# Mutating an antibody Fv against a CoA-binding domain protein

The target was a CoA-binding domain-containing protein from unclassified Alphaproteobacteria, possibly a single domain of it.

Target sequence: MEKQIKEILSSTKTIAIVGASSNQAKDSFKVMRYLQNSGYKIIPINPFNPGARILDETVCSDLQEVKLRIDLVNVFRPSNETPVIAEQAAKIGTEALWLQLGITNSEARKIAETANIEFIENKCTMQEHKKIFKK

Starting Fv: VH: EVQLVESGGGLVQPGGSLRLSCAASGFTLDYGPFHWVRQAPGKGLEWVASIRTLSRRTSYADSVKGRFTISADTSKNTAYLQMNSLRAEDTAVYYCAREVRVEDESTDGTASIFYWGQGTLVTVSS VL: DIQMTQSPSSLSASVGDRVTITCRASQSYVWSVAWYQQKPGKAPKLLIYSTSNLASGVPSRFSGSRSGTDFTLTISSLQPEDFATYYCQQNFSDPGTFGQGTKVEIK

Backbone model:
């Protein structure tokens, strides 16, 4: 697990944020800003605000709309929505699927593992990134 | 101190094989990707191969696909480049590089940078 | 694969001159590059990471910028120790690729 997280964060270049919000008080915004400041290309995914801009990035309505390769799908959606998101991640052939802190789903895990996608759940990408690279 | 030491270069005939090694030490993060980059005499830098050390996912330049194989041994913190069916145009200094994510004091984040070895010369000549 | 097209391939300049080197990415989604300096017989040395950030110990006469797919390395006042070959590199996606290099020579 710790080794898996280190490799994912060391080799990832592009991160799709599913459940992106422009609300600066929201965790998804704070995590997006941190990851963007760390040099990752952030692709906000939100079906309700396509074409809007968050942190100077154009919001896409879903993962299939994204034109460049996505290395990591980072999910800020309720656990019961994550199997559908895992199917979408499998269709685009991403390297890793990461469910944020408090988000877990055994069906999503099975979908990711069957598709040979690295799977992380119930962890914050920002918190894990800080543990590894800051101090 | 961070150190990458390449070895295994030498003189080889066309069609021959060599295996290069890259031993890494002094890194605070043991799992960053390894890369091989080569430079022919008087020419520029050419990326050759990369490996993600845990997942073993690899990528290769078109010029070496099917002839070169990159591998890694995480227990030894070492990467390898097996070079088969060598050609004269493979003559180059071969650098090992390791991609490492470091703190970026100019932002509240991090950056990904390459650390380089000093290179090992491969000469392919009759 | 992403191609990085670097220009010029060489240039001659005098100490004190302003020097610019351009690297063009083949794909519009390349948003950052690194710049390296290489002297004969030595490994490349990092100058600029993330397009515009100076690496530790690099003099402030070096700067980097981006306009669309064009990335630029500028040396504001060329010094004798700046004679070298310069490379841009994208490492946005695997494989990381290099520009062809620019050799900077003294006039």
């Amino acid at each position: 697990m710790e080794k898996q997280i280190k490799e994912i964060l060391s080799s990832t270049k592009t991160i799709a944020i599913v459940g992106a919000s422009s609300n600066q008080a929201k965790d998804s915004f704070k995590v997006m800003r941190y990851l963007q400041n760390s040099g990752y290309k952030i692709i906000p995914i939100n079906p309700f605000n396509p074409g809007a801009r968050i942190l100077d990035e154009t919001v896409c309505s879903d993962l299939q709309e994204v034109k460049l390769r996505i290395d990591l799908v980072n999910v800020f959606r309720p656990s019961n929505e994550t199997p559908v998101i895992a199917e979408q991640a499998a269709k685009i052939g991403t390297e890793a699927l990461w469910l944020q802190l408090g988000i877990t789903n055994s069906e999503a895990r099975k979908i990711a593992e069957t598709a040979n996608i690295e799977f992380i759940e119930n962890k914050c990408t920002m918190q894990e990134h800080k543990k590894i690279f800051k101090k | 101190e961070v150190q990458l030491v390449e070895s295994g270069g030498g003189l080889v005939q066309p069609g021959g094989s060599l295996r290069l090694s890259c031993a890494a030490s002094g890194f605070t993060l043991d799992y960053g990707p390894f890369h091989w980059v080569r430079q022919a005499p008087g020419k520029g830098l050419e990326w050759v191969a990369s490996i993600r050390t845990l997942s073993r996912r690899t990528s290769y330049a078109d010029s070496v696909k099917g002839r070169f194989t990159i591998s890694a041994d995480t227990s030894k913190n070492t990467a390898y480049l097996q070079m088969n069916s060598l050609r004269a145009e493979d003559t180059a200094v071969y650098y090992c590089a390791r991609e490492v994510r470091v703190e970026d004091e100019s932002t509240d984040g991090t950056a990904s940078i390459f650390y380089w070895g000093q290179g090992t010369l491969v000469t392919v000549s009759s | 694969d992403i191609q990085m097209t670097q220009s010029p391939s060489s240039l001659s300049a005098s100490v004190g001159d302003r020097v610019t080197i351009t690297c063009r990415a083949s794909q519009s989604y390349v948003w950052s590059v690194a710049w390296y300096q290489q002297k004969p017989g030595k490994a490349p040395k990092l100058l600029i990471y993330s397009t515009s950030n100076l690496a530790s110990g690099v003099p402030s006469r070096f700067s980097g910028s981006r306009s669309g797919t064009d990335f630029t390395l500028t040396i504001s006042s060329l010094q004798p120790e700046d004679f070298a070959t310069y490379y841009c590199q994208q490492n946005f996606s695997d494989p990381g690729t290099f520009g062809q290099g620019t050799k900077v020579e003294i006039k």

Numbering is sequential along each chain, and antibody residues are labelled heavy or light. In the starting model, heavy CDR-H1 and CDR-H2 lay along the target's N-terminal helix, from Lys3 to Ser11. Heavy CDR-H3 reached target Ser38, Tyr40 and the C-terminal stretch around Phe133, while the light chain met target Lys13, Lys41 and Leu68.

All structures and outcomes were computed rather than measured, with each mutation judged by how a structure prediction model scored the interface. Each step began from the best design so far, called the reference, and was compared with it.

## Step 1: heavy T110S

Heavy Thr110, in CDR-H3, hydrogen-bonded to target Ser38 and rested against target His129 and Phe133. Serine, which kept the hydroxyl but lacked the methyl group, was inferior by the score. The variant could not be placed confidently, so its contacts were unknown, but the methyl may have helped fill the space beside the aromatic rings.

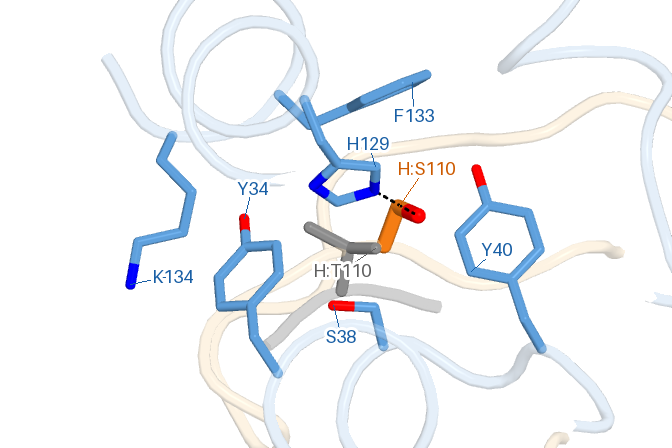
Heavy T110S is shown near target Ser38, His129 and Phe133, with the old side chain gray, the new one orange and target residues blue. Here and below, any dashes link polar atoms that lie close in one sampled model; the discussion ignores those that don't recur across predictions.

## Step 2: heavy T110N

Asparagine put a longer polar group in place of the same threonine, beside target Ser38 and Phe133. This was expected to reduce affinity, and again no reliable pose emerged. Both replacements could form hydrogen bonds, which suggested that threonine's compact, branched shape mattered as well as its polarity.

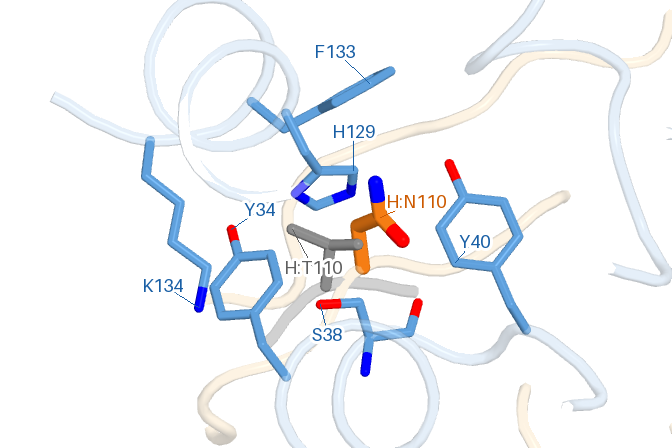
Heavy T110N appears beside target Ser38, Tyr40, His129 and Phe133.

## Step 3: heavy R101F

Heavy Arg101, in CDR-H3, hydrogen-bonded to target Tyr40 and the Ser38 backbone while lying against target Tyr40, His129 and Phe133. With phenylalanine there, the design was far inferior by the score, and its placement was uncertain. A ring might seem suited to such aromatic neighbours, but it could not supply arginine's hydrogen bonds, a likely reason for the loss.

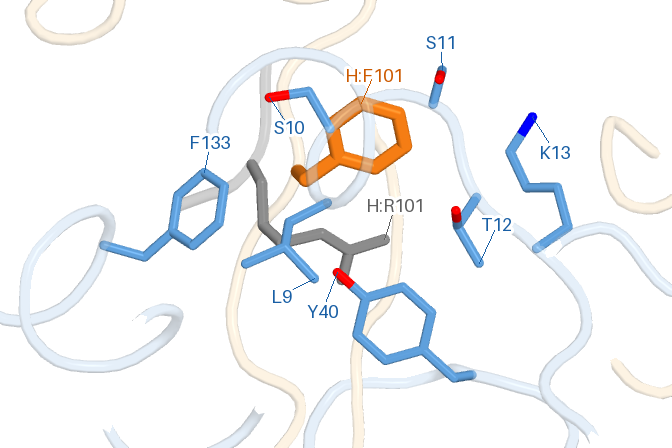
Heavy R101F is laid onto the earlier pose, near target Leu9, Thr12, Tyr40 and Phe133.

## Step 4: heavy E103R

This mutation reversed the charge of heavy Glu103, a CDR-H3 residue that touched target Lys134 and hydrogen-bonded to the backbone of target Lys135. It was expected to reduce affinity sharply. There was no dependable pose to inspect, although repulsion between arginine and the target's terminal lysines was a plausible cause.

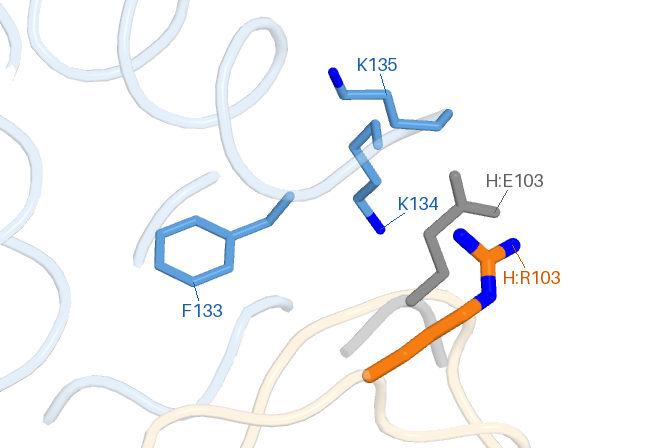
Heavy E103R is shown with target Phe133, Lys134 and Lys135.

## Step 5: heavy R101S + light N91Y

Serine replaced heavy Arg101, the partner of target Ser38 and Tyr40. Tyrosine replaced light Asn91 in CDR-L3, whose backbone hydrogen-bonded to target Lys13. By the score, the pair was greatly inferior, and it yielded no trustworthy pose. Losing arginine's reach and hydrogen bonds would fit step 3, but the tyrosine's effect could not be separated.

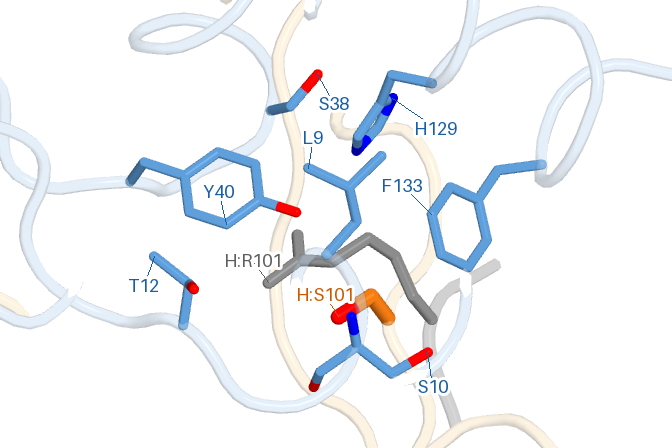
Heavy R101S is overlaid on the earlier pose, among target Ser38, Tyr40, His129 and Phe133.

## Step 6: heavy L29Y + R52S + R57D

Heavy Leu29, in CDR-H1, sat against target Ile132 and Phe133. In CDR-H2, heavy Arg52 and Arg57 both formed salt bridges with target Glu95, and Arg52 also touched target Ser11. Changing all three was expected to reduce affinity greatly, so the starting Fv remained the reference.

The complex was too uncertain to read contacts from. Removing both positive charges and adding aspartate near target Glu95 probably spoiled the charge match, though the bulkier heavy Tyr29 may have contributed.

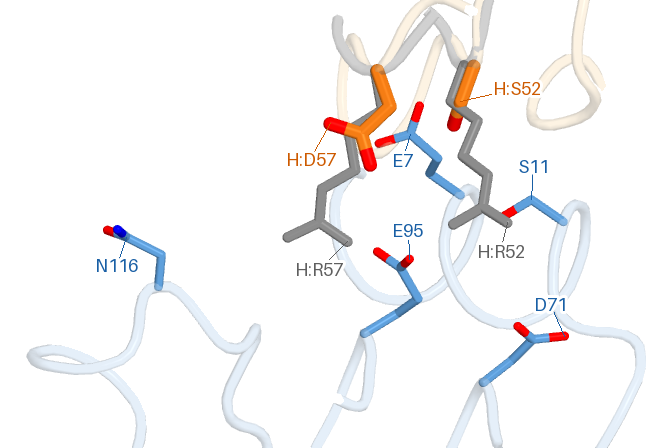
Heavy R52S and R57D are laid onto the earlier pose, near target Ser11, Asp71 and Glu95.

## Step 7: heavy D108G + light F92L + light S93Q

Heavy Asp108, in CDR-H3, only grazed target Tyr34 and Lys134. In CDR-L3, light Phe92 leaned on target Thr14 and Lys41, while light Ser93 had no consistent partner. The triple mutant was superior by the score and became the reference.

The backbone of heavy Gly108 now hydrogen-bonded to target Lys134. Light Leu92 merely brushed target Lys13, but light Gln93 reached target Leu68 and hydrogen-bonded to the Arg69 backbone. Elsewhere, heavy Arg52 gained a salt bridge to target Asp71 and heavy Arg101 a bond to the target Thr12 backbone, while some other CDR-H3 contacts lapsed. Glycine's flexibility and glutamine's reach were both plausible benefits, but no mutation was isolated.

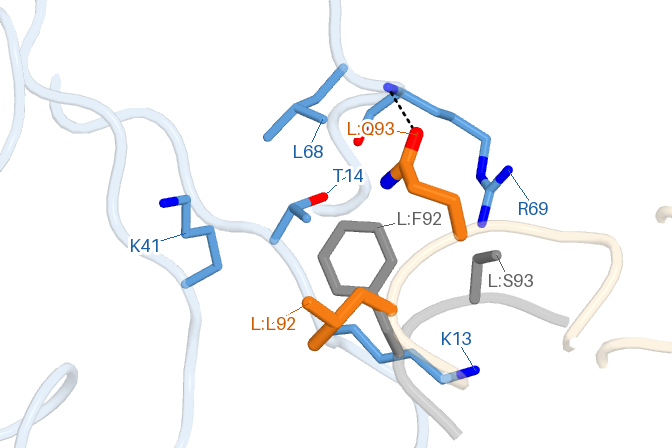
Light F92L and S93Q appear with target Lys13, Thr14, Lys41, Leu68 and Arg69.

## Step 8: heavy L29P

Heavy Leu29, still against target Ile132 and Phe133, was changed to proline. The result was inferior by the score. Proline only skimmed target Ser10, and light Gln93 shifted its hydrogen bond from the backbone of target Arg69 to that of Lys67. Proline's rigid backbone may have distorted CDR-H1, so the lost hydrophobic contact was not necessarily the cause.

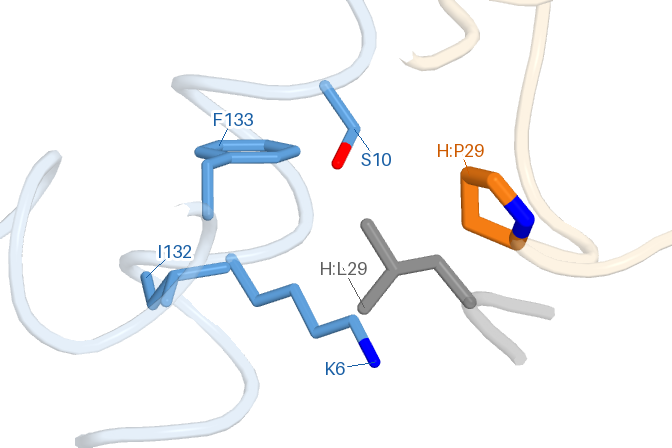
Heavy L29P is shown near target Lys6, Ser10, Ile132 and Phe133.

## Step 9: light D94Y

Light Asp94, in CDR-L3, had paired with target Lys13 at the start but held no stable contact in the current reference. Tyrosine here was expected to enhance affinity, and it was carried forward.

The ring made only glancing contact with target Ser11 and Lys13, too little to explain the gain directly. CDR-H2 meanwhile gained contacts with target Lys3, Glu7 and Ser11 and gave up others with Asp71, Glu95 and Glu118. The benefit may have come from a better seating on the N-terminal helix.

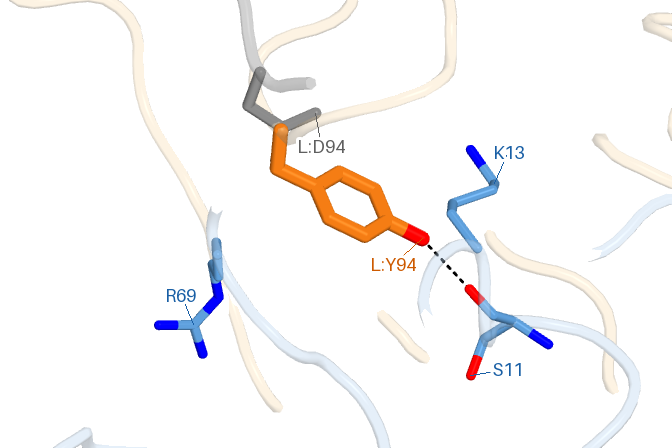
Light D94Y is drawn beside target Ser11, Lys13 and Arg69.

## Step 10: light Q93S + Y94D

This step restored two starting residues. Light Gln93 had been touching target Arg69 and bonding to its backbone, while light Tyr94 grazed target Ser11 and Lys13. The double reversion proved far inferior by the score.

Light Ser93 found no lasting partner, and light Asp94 scarcely reached target Lys13. Heavy Thr53 and Ser55 lost their backbone hydrogen bonds to target Glu7, although heavy Arg57 gained a salt bridge to target Glu95. Together with step 9, this suggested that CDR-L3 influenced how the heavy chain met the helix.

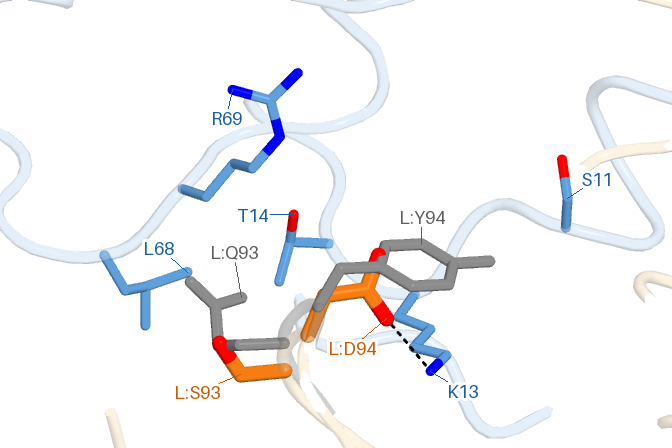
Light Q93S and Y94D are shown with target Ser11, Lys13, Leu68 and Arg69.

## Step 11: light Y29R + W31F

Two CDR-L1 aromatics were replaced: light Tyr29, which rested on target Leu68, and light Trp31, which lay against target Lys41. A large reduction in affinity was expected from this pair.

The Fv adopted a different pose. Light Arg29 contacted target Lys91 and Ile92 and bonded to the Lys91 backbone, while light Phe31 moved onto target Lys67 and Leu68. The original rings probably helped set the orientation, and the new contacts did not appear to compensate.

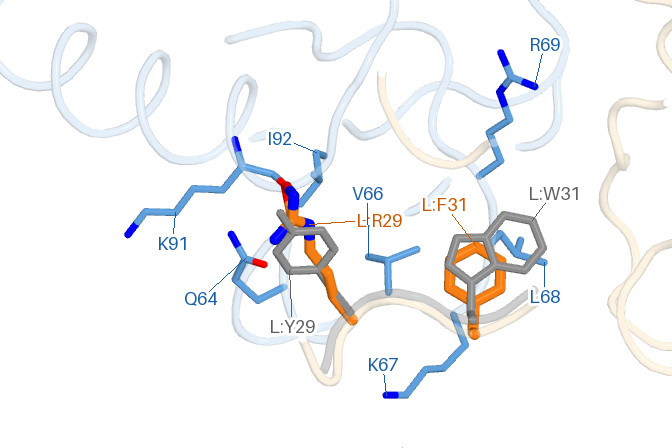
Light Y29R and W31F are shown with the old binder laid onto the new pose, near target Lys67, Leu68, Lys91 and Ile92.

## Step 12: heavy L29N + L54Y

In the reference, heavy Leu29 touched target Lys6 and Phe133. Heavy Leu54, in CDR-H2, lay against target Lys3 and Glu7, with its backbone bonded to Glu7. The pair of mutations was expected to enhance affinity and gave the next reference.

Heavy Tyr54 kept leucine's contacts and added target Gln4, and heavy Arg52 settled against target Glu7. Heavy Asn29 made no persistent contact, so leucine's packing there was dispensable in this combination. Wider coverage of the helix by tyrosine was a reasonable explanation, although neither mutation was tested alone.

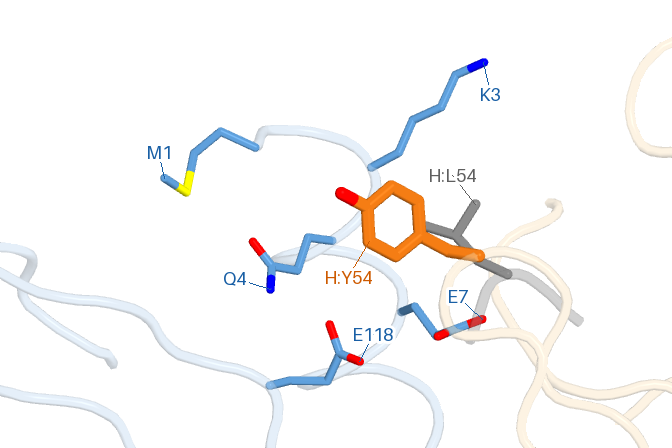
Heavy L54Y appears alongside target Lys3, Gln4 and Glu7.

## Step 13: heavy E99D + light Q93D

Aspartate replaced both heavy Glu99, the CDR-H3 salt-bridge partner of target Lys13, and light Gln93, which touched target Arg69 and bonded to its backbone. By the score, this design was inferior.

Light Asp93 traded that hydrogen bond for a salt bridge with target Arg69, while the shorter heavy Asp99 hardly reached target Lys13. Heavy Arg57 also lost its bond to the backbone of target Glu95. The new charge pair apparently could not offset these losses, though either mutation could have been responsible.

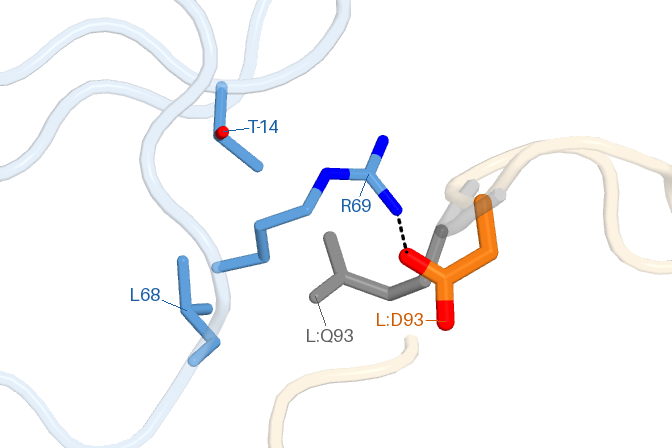
Light Q93D is shown near target Thr14, Leu68 and Arg69.

## Step 14: light G96L

Light Gly96, in CDR-L3, had no regular contact with the target. The leucine variant was superior by the score and became the reference.

Leucine made no steady contact either, so its effect seemed indirect. Heavy Arg52 gained a hydrogen bond to target Ser11, heavy Arg57 moved from target Glu95 toward Asn116 and Glu118, and light Trp31 lost contact with target Thr14. Leucine may have stiffened the loop or adjusted packing between the chains, but the contacts did not establish this.

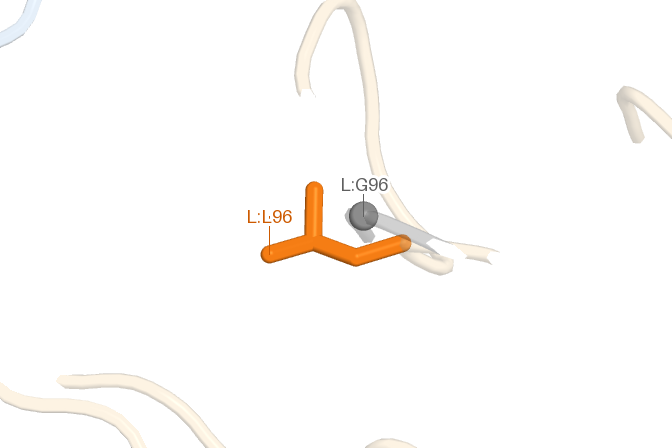
Light G96L is shown with no target residue close enough to be drawn.

## The final design

The design from step 14 was the best overall, far superior to the start by the score, with a confidently predicted interface. It carried heavy L29N + L54Y + D108G and light F92L + S93Q + D94Y + G96L.

Final Fv: VH: EVQLVESGGGLVQPGGSLRLSCAASGFTNDYGPFHWVRQAPGKGLEWVASIRTYSRRTSYADSVKGRFTISADTSKNTAYLQMNSLRAEDTAVYYCAREVRVEDESTGGTASIFYWGQGTLVTVSS VL: DIQMTQSPSSLSASVGDRVTITCRASQSYVWSVAWYQQKPGKAPKLLIYSTSNLASGVPSRFSGSRSGTDFTLTISSLQPEDFATYYCQQNLQYPLTFGQGTKVEIK

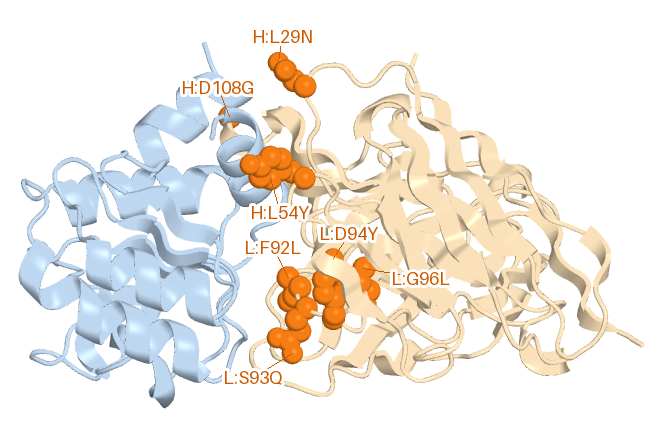
The whole final complex is shown with the target pale blue, the binder pale orange and the side chains that differ from the start as orange spheres.

## What this target wanted from a binder

In heavy CDR-H3, the predictions favored Arg101 for hydrogen bonding around target Tyr40, branched Thr110 beside target Ser38 and Phe133, and probably the full reach of Glu99 toward target Lys13. In heavy CDR-H2, they favored backbone hydrogen bonds to target Glu7, aromatic Tyr54 along the helix, and Arg52 and Arg57 facing target Glu95 and Glu118.

The preferred light chain kept aromatic Tyr29 and Trp31 against target Leu68 and Lys41, with a long, neutral Gln93 reaching the target Arg69 backbone. Light Tyr94 and Leu96 each helped despite little direct contact. Support for the other light positions, for CDR-H2 and for heavy Asn29, Glu99 and Gly108 came only from combined mutations.

The predictions argued against proline at heavy 29, arginine at heavy 103 near the target's terminal lysines, and replacing both CDR-L1 aromatics together. They also disfavored every variant that gave up one of the interface arginines of the heavy chain.